Q: The target is a DUF6933 domain-containing protein from Bacteroidota.

Target sequence: MSTPIHTSKKLEKLVKRLIVADHNYEHGMLGKWNATIFYVDRKKCWLISNARTQYNVILPDITSKDLKNIDNIFCETLYGQLLYDGIITDFDKLCNIIGNLIFLPTDNDRKTTGFQNHRIADLEWWKHEFGSLENMPFKDLTNRLNYSPIHIGESHKMSDYTDAIKEMKKLLN

Starting minibinder: MKKEDREKIRKKILELIKKLLKAIIKAKEKFDSENADIIKRFIRRAKNALGSKNVDYLLYNLDELEFALKVVESELAKQ

Here is the predicted structure of the unmutated complex.
Amino acid sequence: MSTPIHTSKKLEKLVKRLIVADHNYEHGMLGKWNATIFYVDRKKCWLISNARTQYNVILPDITSKDLKNIDNIFCETLYGQLLYDGIITDFDKLCNIIGNLIFLPTDNDRKTTGFQNHRIADLEWWKHEFGSLENMPFKDLTNRLNYSPIHIGESHKMSDYTDAIKEMKKLLN
Amino acid sequence: MKKEDREKIRKKILELIKKLLKAIIKAKEKFDSENADIIKRFIRRAKNALGSKNVDYLLYNLDELEFALKVVESELAKQ
Repeated sequence: MSTPIHTSKKLEKLVKRLIVADHNYEHGMLGKWNATIFYVDRKKCWLISNARTQYNVILPDITSKDLKNIDNIFCETLYGQLLYDGIITDFDKLCNIIGNLIFLPTDNDRKTTGFQNHRIADLEWWKHEFGSLENMPFKDLTNRLNYSPIHIGESHKMSDYTDAIKEMKKLLN
Repeated sequence: MKKEDREKIRKKILELIKKLLKAIIKAKEKFDSENADIIKRFIRRAKNALGSKNVDYLLYNLDELEFALKVVESELAKQ
């Protein structure tokens, strides 16, 4: 199994050597994710969002040294975030579902990248509020992002609102 | 001016938050608890967005608060 990660132009520049042009891989049950970066204390942090559920994972302080182990870093962080958000899953089963990460160029997913821009606006405020990377409670902040209401469907009704935690729970169970 | 436009939007957001909090309290036992929770989350996100320089994010939150107010006012009118 493989998990496609479509990168923003900002992130693509940092992981250019990992970018694959072919996107005909069989996608795992979670589908594709979109990834971008933001900065805290001049350190690169990745925001990775699932396109089906809008579920967010933040990888703080990713250096070029970390890229060799990025598959494990993503899976461990996703697992920890799922448990923090009250989604019970098995680590080995989750990591088998994720498999290897396949980094791709941007895919023009305006919905997912639009939500990511909103999430970065929240993160920019929180980095100001907490003051430093070490003081940022990323599991709690990511929980706040994943609990934020999202609209689904074509009508504008309260019944069309959900959140990324609810949608990810459906997808995993 | 663009700065003045953002301040105008922020002021509207604050006014809507005040109206929503009052309306939710007034409708408390008669309003669906799931919808009330969603609206509380709209308010929480909008409060955080007040610090943002991102006009699209401010407008997004403004639009969602206006929608939430219409929903709450519709429920109150059924009483």

A: All structures and binding outcomes here are computed predictions, and none is a measurement.

Q: The starting binder is the template. What happens with the replacements Asn35Val, Arg45Asn and Val71Ile?

A: The predicted effect is strongly negative, and the candidate cannot be placed reliably on the target. In the template, Asn35 and Val71 rest against target Met158, while Arg45 hydrogen-bonds to target Ser148 and the Pro149 backbone. Asparagine may lack that reach, but no single replacement can be blamed.

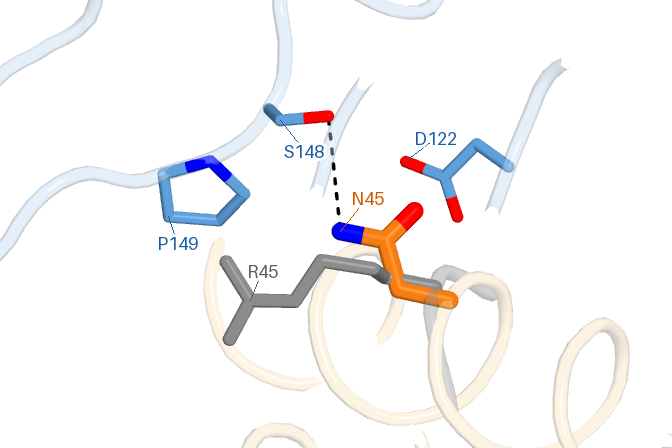
Arg45Asn beside target Asp122, Ser148 and Pro149, with the old side chain gray, the new one orange and target residues blue. Throughout, dashed lines are the polar contacts of just the one model drawn; the text counts only contacts that most of the models share.

Q: How about Glu34Phe and Phe42Trp in helix 2, with Asn54His in a loop?

A: This candidate is far inferior by the score, with an uncertain binding position. Phenylalanine cannot keep Glu34's salt bridge to target Lys166, and tryptophan may crowd target Pro149 and Tyr161, where Phe42 sits. Binder Asn54 only grazes the target.

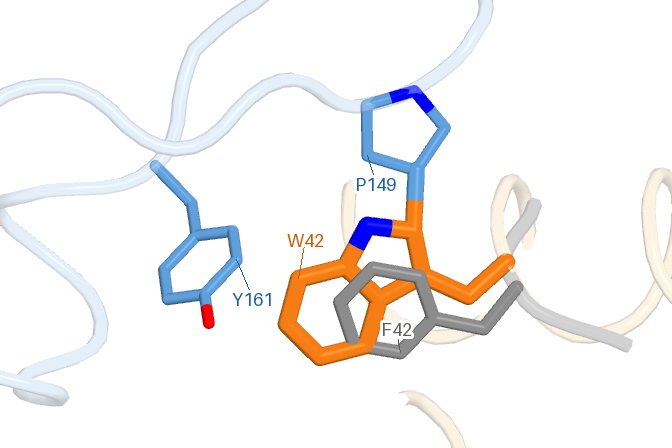
Phe42Trp with target Pro149 and Tyr161.

Q: And Arg41Ala, Ser52Ile, Tyr60Arg and Glu64Gln?

A: The predicted effect is heavily negative, leaving no dependable complex. Binder Arg41 lies along target Tyr147 and Pro149, hydrogen-bonds to the Tyr147 backbone and pairs with Asp163. Alanine has neither the length nor the charge for this. The replacements at 60 and 64 may also disturb contacts with target His118 and Tyr161.

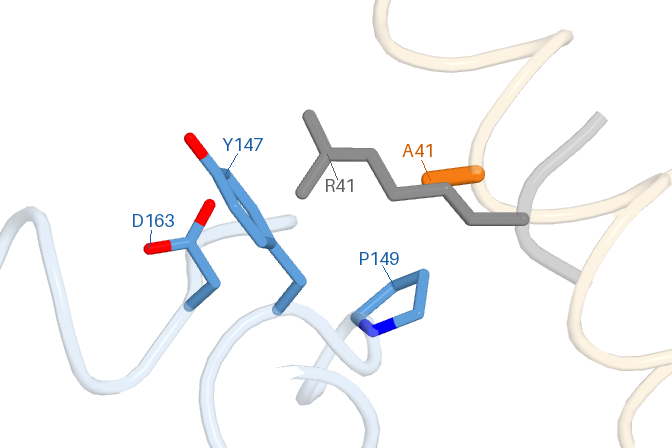
Arg41Ala with target Tyr147, Pro149 and Asp163.

Q: What comes of Asn48Met, Tyr57Lys, Tyr60Thr and Val71Leu?

A: By the score it is much inferior, and its placement is doubtful. Methionine cannot reproduce Asn48's hydrogen bonds to target Asp122 and Trp126. Removing both tyrosines also takes away the rings covering target His118, Ala121 and Asp122, a plausible further cost.

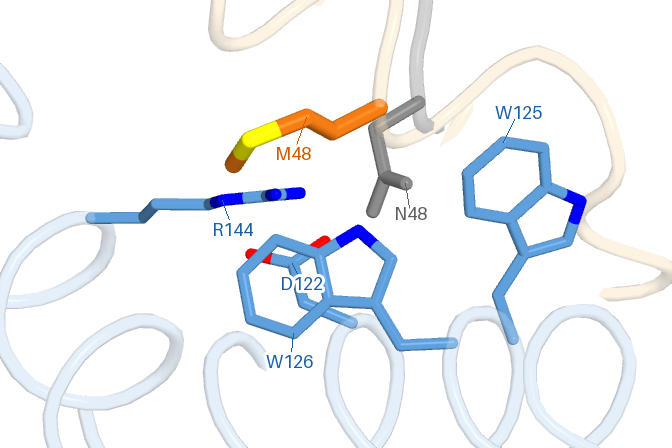
Asn48Met among target Asp122, Trp125, Trp126 and Arg144.

Q: Suppose the replacements are Glu34Arg, Ile38Lys and Tyr60Trp.

A: The predicted effect is sharply negative, with no trustworthy arrangement of the chains. Arg34 would face target Lys166 with a like charge. Lys38 would bring a charge to where isoleucine nestles among target Pro149, Met158 and Tyr161. Either could hurt, as could the larger ring beside target His118.

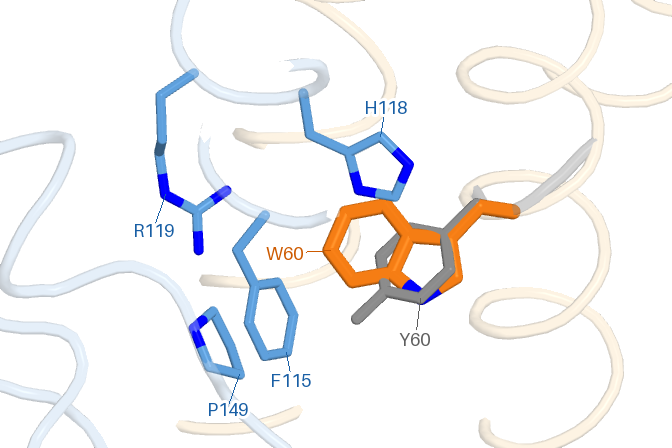
Tyr60Trp, overlaid on the template's pose, near target Phe115, His118, Arg119 and Pro149.

Q: How do Glu34Asp, Ile38Thr, Tyr57Leu and Phe67Trp fare?

A: They make a candidate far inferior by the score. The shorter Asp34 loses the salt bridge to target Lys166, Thr38 retains only target Met158, and Leu57 gives up target His118 and the hydrogen bond to Asp122. Binder Trp67 keeps its neighbours and adds a hydrogen bond to target His156, but the losses appear to outweigh the gains.

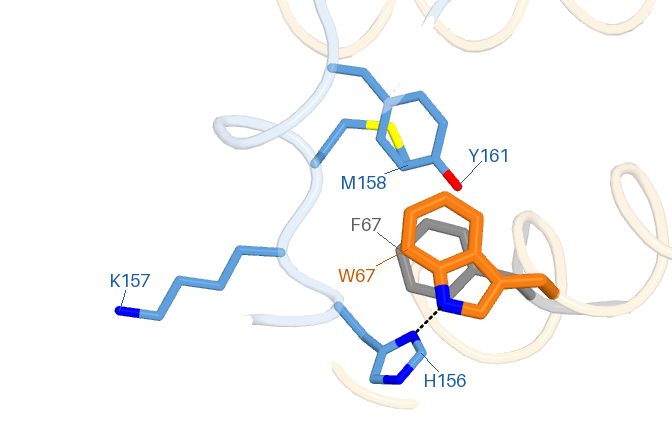
Phe67Trp against target His156, Lys157, Met158 and Tyr161.

Q: What about Phe42Ile, Asp56Gly and Glu64Lys?

A: A large negative effect is predicted, and the binding position is unresolved. Binder Phe42 and Glu64 both meet target Tyr161, so that patch loses a ring and a hydrogen-bond acceptor together. Binder Asp56 hardly contacts the target, though glycine could loosen helix 3.

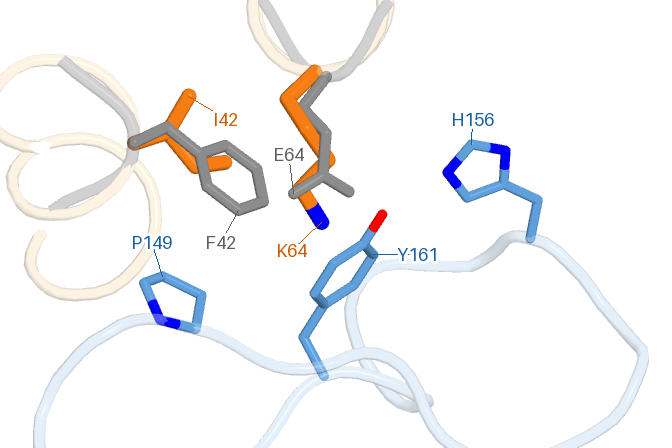
Glu64Lys and Phe42Ile, overlaid on the template's pose, near target Pro149, His156 and Tyr161.

Q: What do Glu64Asp, Ala68Leu and Val71Ser, all in helix 3, do?

A: The predicted effect is positive, and this becomes the template. Where Ala68 makes no steady contact, leucine reaches target Met158 and Tyr161. Binder Ser71 meets target His156 as well as Met158, while Asp64 lets go of Tyr161. The binder shifts, bringing its Asn48, Ser52 and Tyr57 to target Trp125 and breaking Arg45's hydrogen bonds. The added nonpolar contact may help, though it is not tested alone.

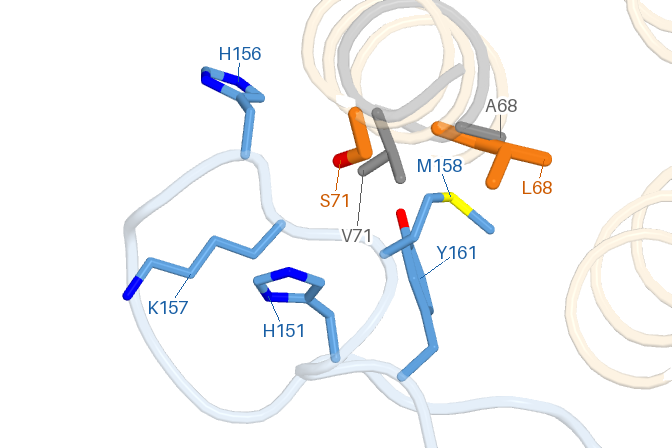
Val71Ser and Ala68Leu, with the old binder overlaid on the new pose, near target His156, Met158 and Tyr161.

Q: On this template, what follows from Ile38Val, Asn48Glu and Val72Met?

A: The result is far inferior by the score. The smaller Val38 keeps target Tyr161 but loses Pro149. Glu48 retains a backbone hydrogen bond to target Trp125 but drops asparagine's other bonds to Trp125 and Trp126. Met72 only brushes target Met158, which valine contacts properly. All three sites thus loosen.

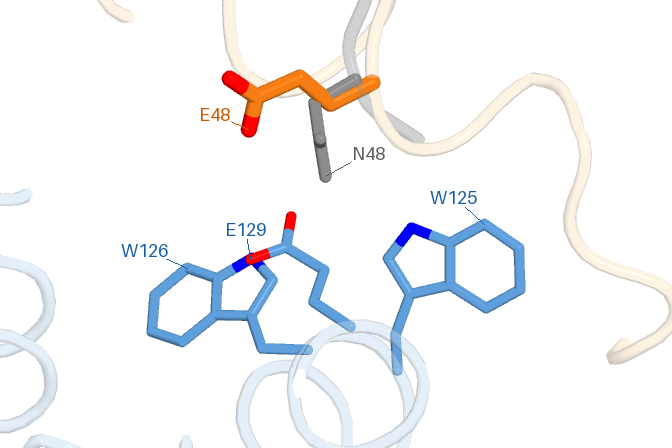
Asn48Glu beside target Trp125, Trp126 and Glu129.

Q: And Glu34Arg, Phe42Met, Tyr60Phe and Leu68His?

A: The predicted effect is strongly negative, without a credible docked structure. Arg34 again opposes target Lys166. Phe60 lacks the hydroxyl for tyrosine's hydrogen bonds to target Arg119 and Asp122, and His68 puts a polar ring in leucine's place against target Met158 and Tyr161. Their shares, and that of Met42, cannot be separated.

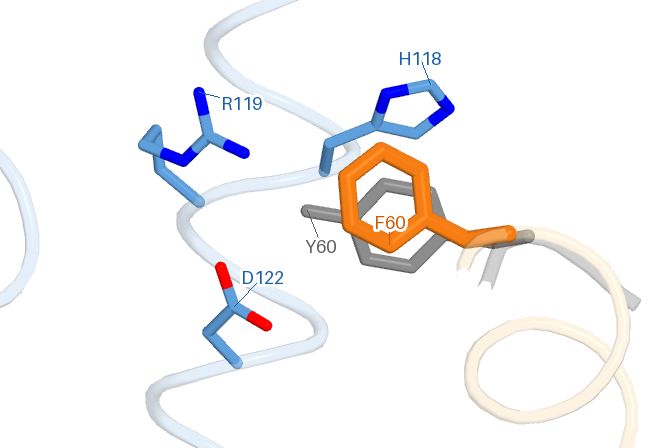
Tyr60Phe, overlaid on the template's pose, with target His118, Arg119 and Asp122.

Q: How does a candidate with Ser52Lys, Leu68Phe and Glu75Pro compare?

A: It is greatly inferior by the score, and where it would sit is unclear. Binder Ser52 lies against target Trp125, and Leu68 and Glu75 against Met158. The larger side chains may not fit, and proline, lacking a backbone NH, could disrupt helix 3.

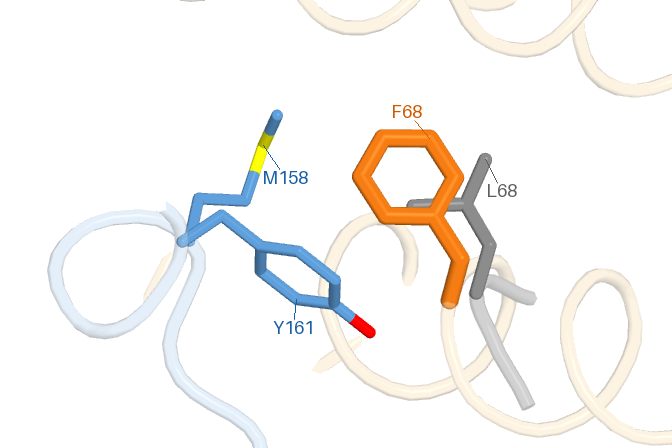
Leu68Phe with target Met158 and Tyr161.

Q: What of Arg45Leu, Asn48Lys and Leu68Val?

A: The predicted effect is about neutral, so the template stays. Leu45 removes a like charge near target Arg119 and settles against Ser148 and Pro149. Lys48 trades hydrogen bonds for a salt bridge to target Glu129, although it approaches the positive Arg144. Val68 keeps target Tyr161 but loses Met158. Gains and losses seem to cancel.

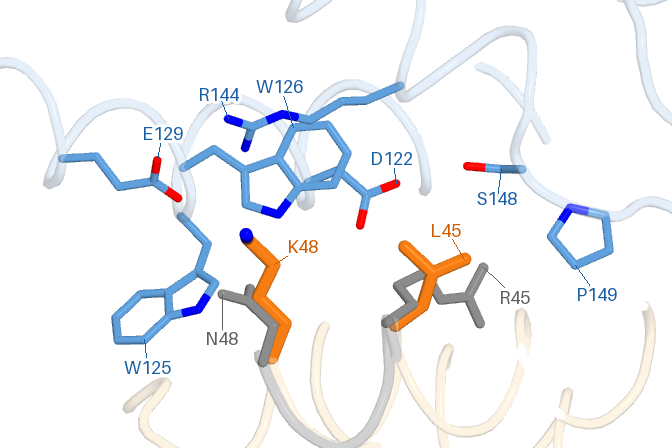
Asn48Lys and Arg45Leu near target Trp126, Glu129, Arg144, Ser148 and Pro149.

Q: What happens with Lys2Arg, Phe42Met, Tyr60Met and Asn61Tyr?

A: This candidate is superior by the score and takes over as the template. Unlike Asn61, Tyr61 reaches the target, lying against His118 and hydrogen-bonding to Asp122. Met60 gives up tyrosine's hydrogen bonds but covers target His118 and Ala121, and binder Asp64 gains a hydrogen bond to His118. Met42 has only faint contact and Arg2 no steady one, so the gain plausibly arises around target His118.

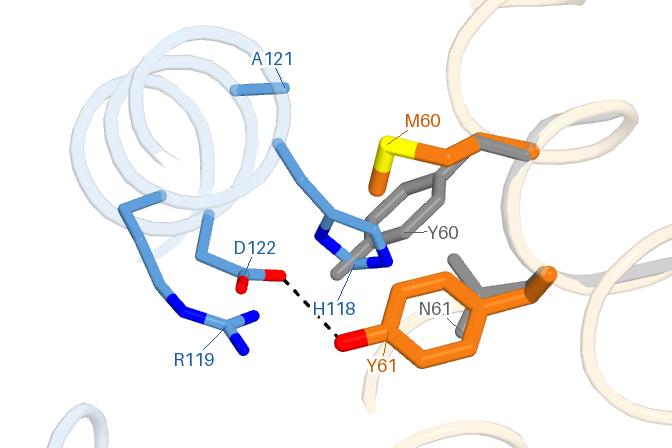
Tyr60Met and Asn61Tyr with target His118, Arg119, Ala121 and Asp122.

Q: From there, what about Asn35Ser, Arg45Ile, Gly51Arg and Tyr61Asn?

A: Little change is predicted, and the template stands. Asn61 loses target His118 and Asp122, and Ser35 nearly loses Met158. In return, Arg51 lies against target Trp125, while Ile45 swaps target Trp126 for Ser148 and removes a like charge near Arg144. Either these compensate, or Tyr61 matters less than its contacts suggest.

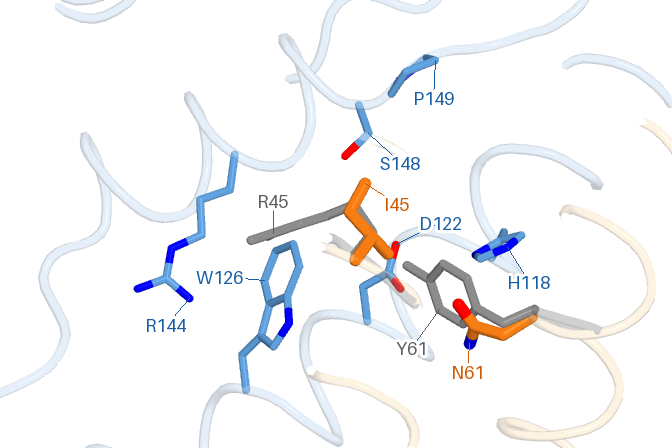
Arg45Ile and Tyr61Asn near target His118, Asp122, Trp126, Arg144 and Ser148.

Q: And Ile38Tyr, Ser52Tyr, Phe67Pro and Ser71Ile?

A: The predicted effect is severely negative, and no reliable complex emerges. Bulkier residues at 38, 52 and 71 could crowd target Pro149, Trp125 and Met158, respectively. Proline removes the ring lying against target His151 and His156 and may kink helix 3.

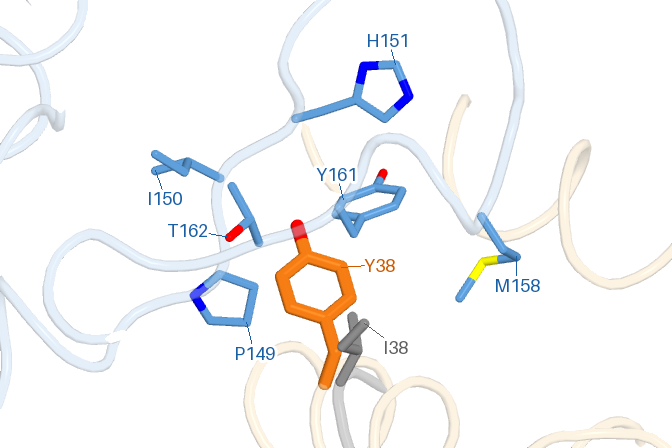
Ile38Tyr, overlaid on the template's pose, among target Pro149, His151, Met158 and Tyr161.

Q: How do Ile39Lys, Phe67Tyr and Val72Glu turn out?

A: The candidate is roughly level by the score and is not kept. Tyr67 retains target His151 and His156 and adds hydrogen bonds to the backbone of Gly153, Ser155 and His156. However, Glu72 largely withdraws from target Met158, and binder Ser74 loses its bond to the His156 backbone. Position 39 stays peripheral. Extra hydrogen bonds need not bring a net gain.

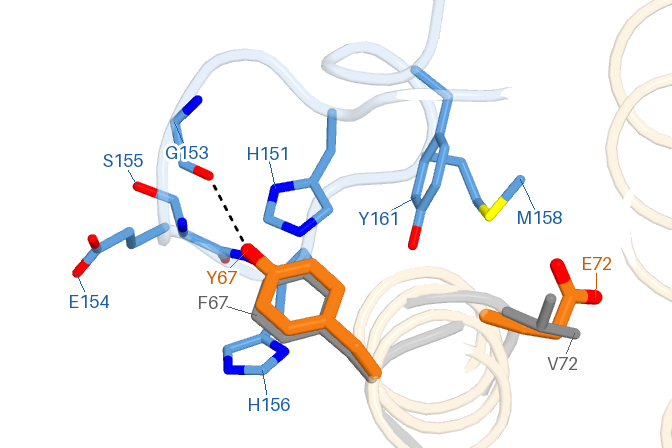
Phe67Tyr and Val72Glu near target His151, Gly153, Ser155, His156 and Met158.

Q: What about Arg45Glu, Asp64Arg and Phe67Leu?

A: The predicted effect is essentially neutral, leaving the template unchanged. Glu45 hydrogen-bonds to target Ser148 but sits near the negative Asp122. Arg64 exchanges target His118 for bonds to Ser148 and the Pro149 backbone, but approaches the positive Arg119. Each new attraction may be offset by repulsion. Leu67 still contacts target His151 and His156.

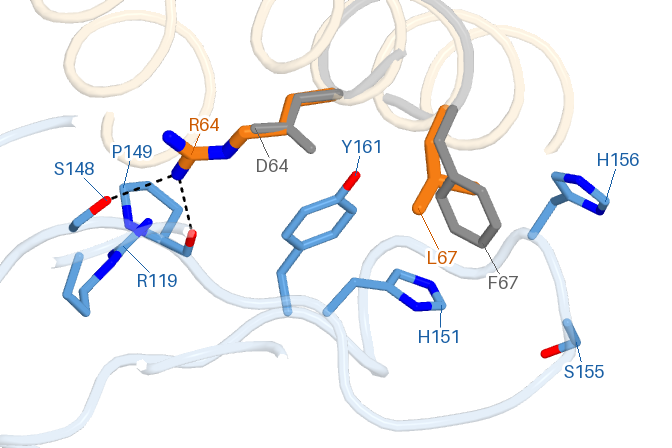
Phe67Leu and Asp64Arg near target Arg119, Ser148, Pro149, His151 and His156.

Q: Which design is best overall?

A: The template carrying Lys2Arg, Phe42Met, Tyr60Met, Asn61Tyr, Glu64Asp, Ala68Leu and Val71Ser. It is far superior to the start by the score, and its interface is predicted with confidence.

Final binder: MRKEDREKIRKKILELIKKLLKAIIKAKEKFDSENADIIKRMIRRAKNALGSKNVDYLLMYLDDLEFLLKSVESELAKQ

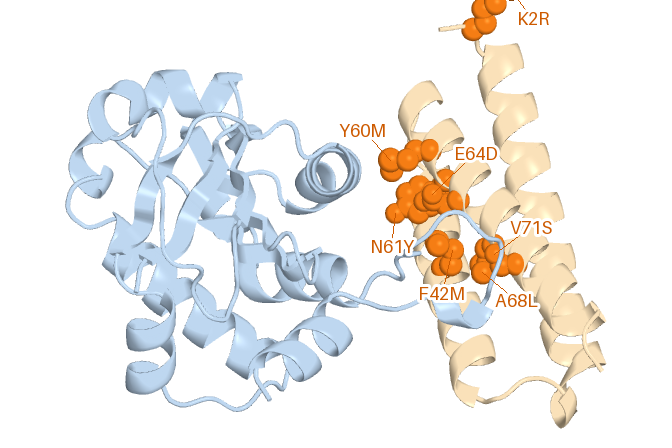
The final complex, with the target pale blue, the binder pale orange and side chains that differ from the start as orange spheres.

Q: What does this target want from a binder?

A: The predictions favor medium-sized nonpolar side chains against target Pro149, Met158 and Tyr161, supplied by binder Ile38 and Leu68, with a small Ser71 nearby. They favor keeping Glu34 opposite target Lys166 and Arg41 opposite Asp163. Around target His118, Ala121 and Asp122, they favor the broad surfaces of Tyr57, Met60 and Tyr61, with Asp64 hydrogen-bonding to His118. Binder Asn48 suits target Trp125 and Trp126, though lysine appears tolerable. Position 45 is permissive in the later templates, and position 67 accommodates phenylalanine, tyrosine or leucine beside the target histidines.

The predictions argue against a positive charge at 34, departing from isoleucine at 38, aromatic rings at 68 and proline in helix 3. Since every candidate combines replacements, each of these preferences remains an inference.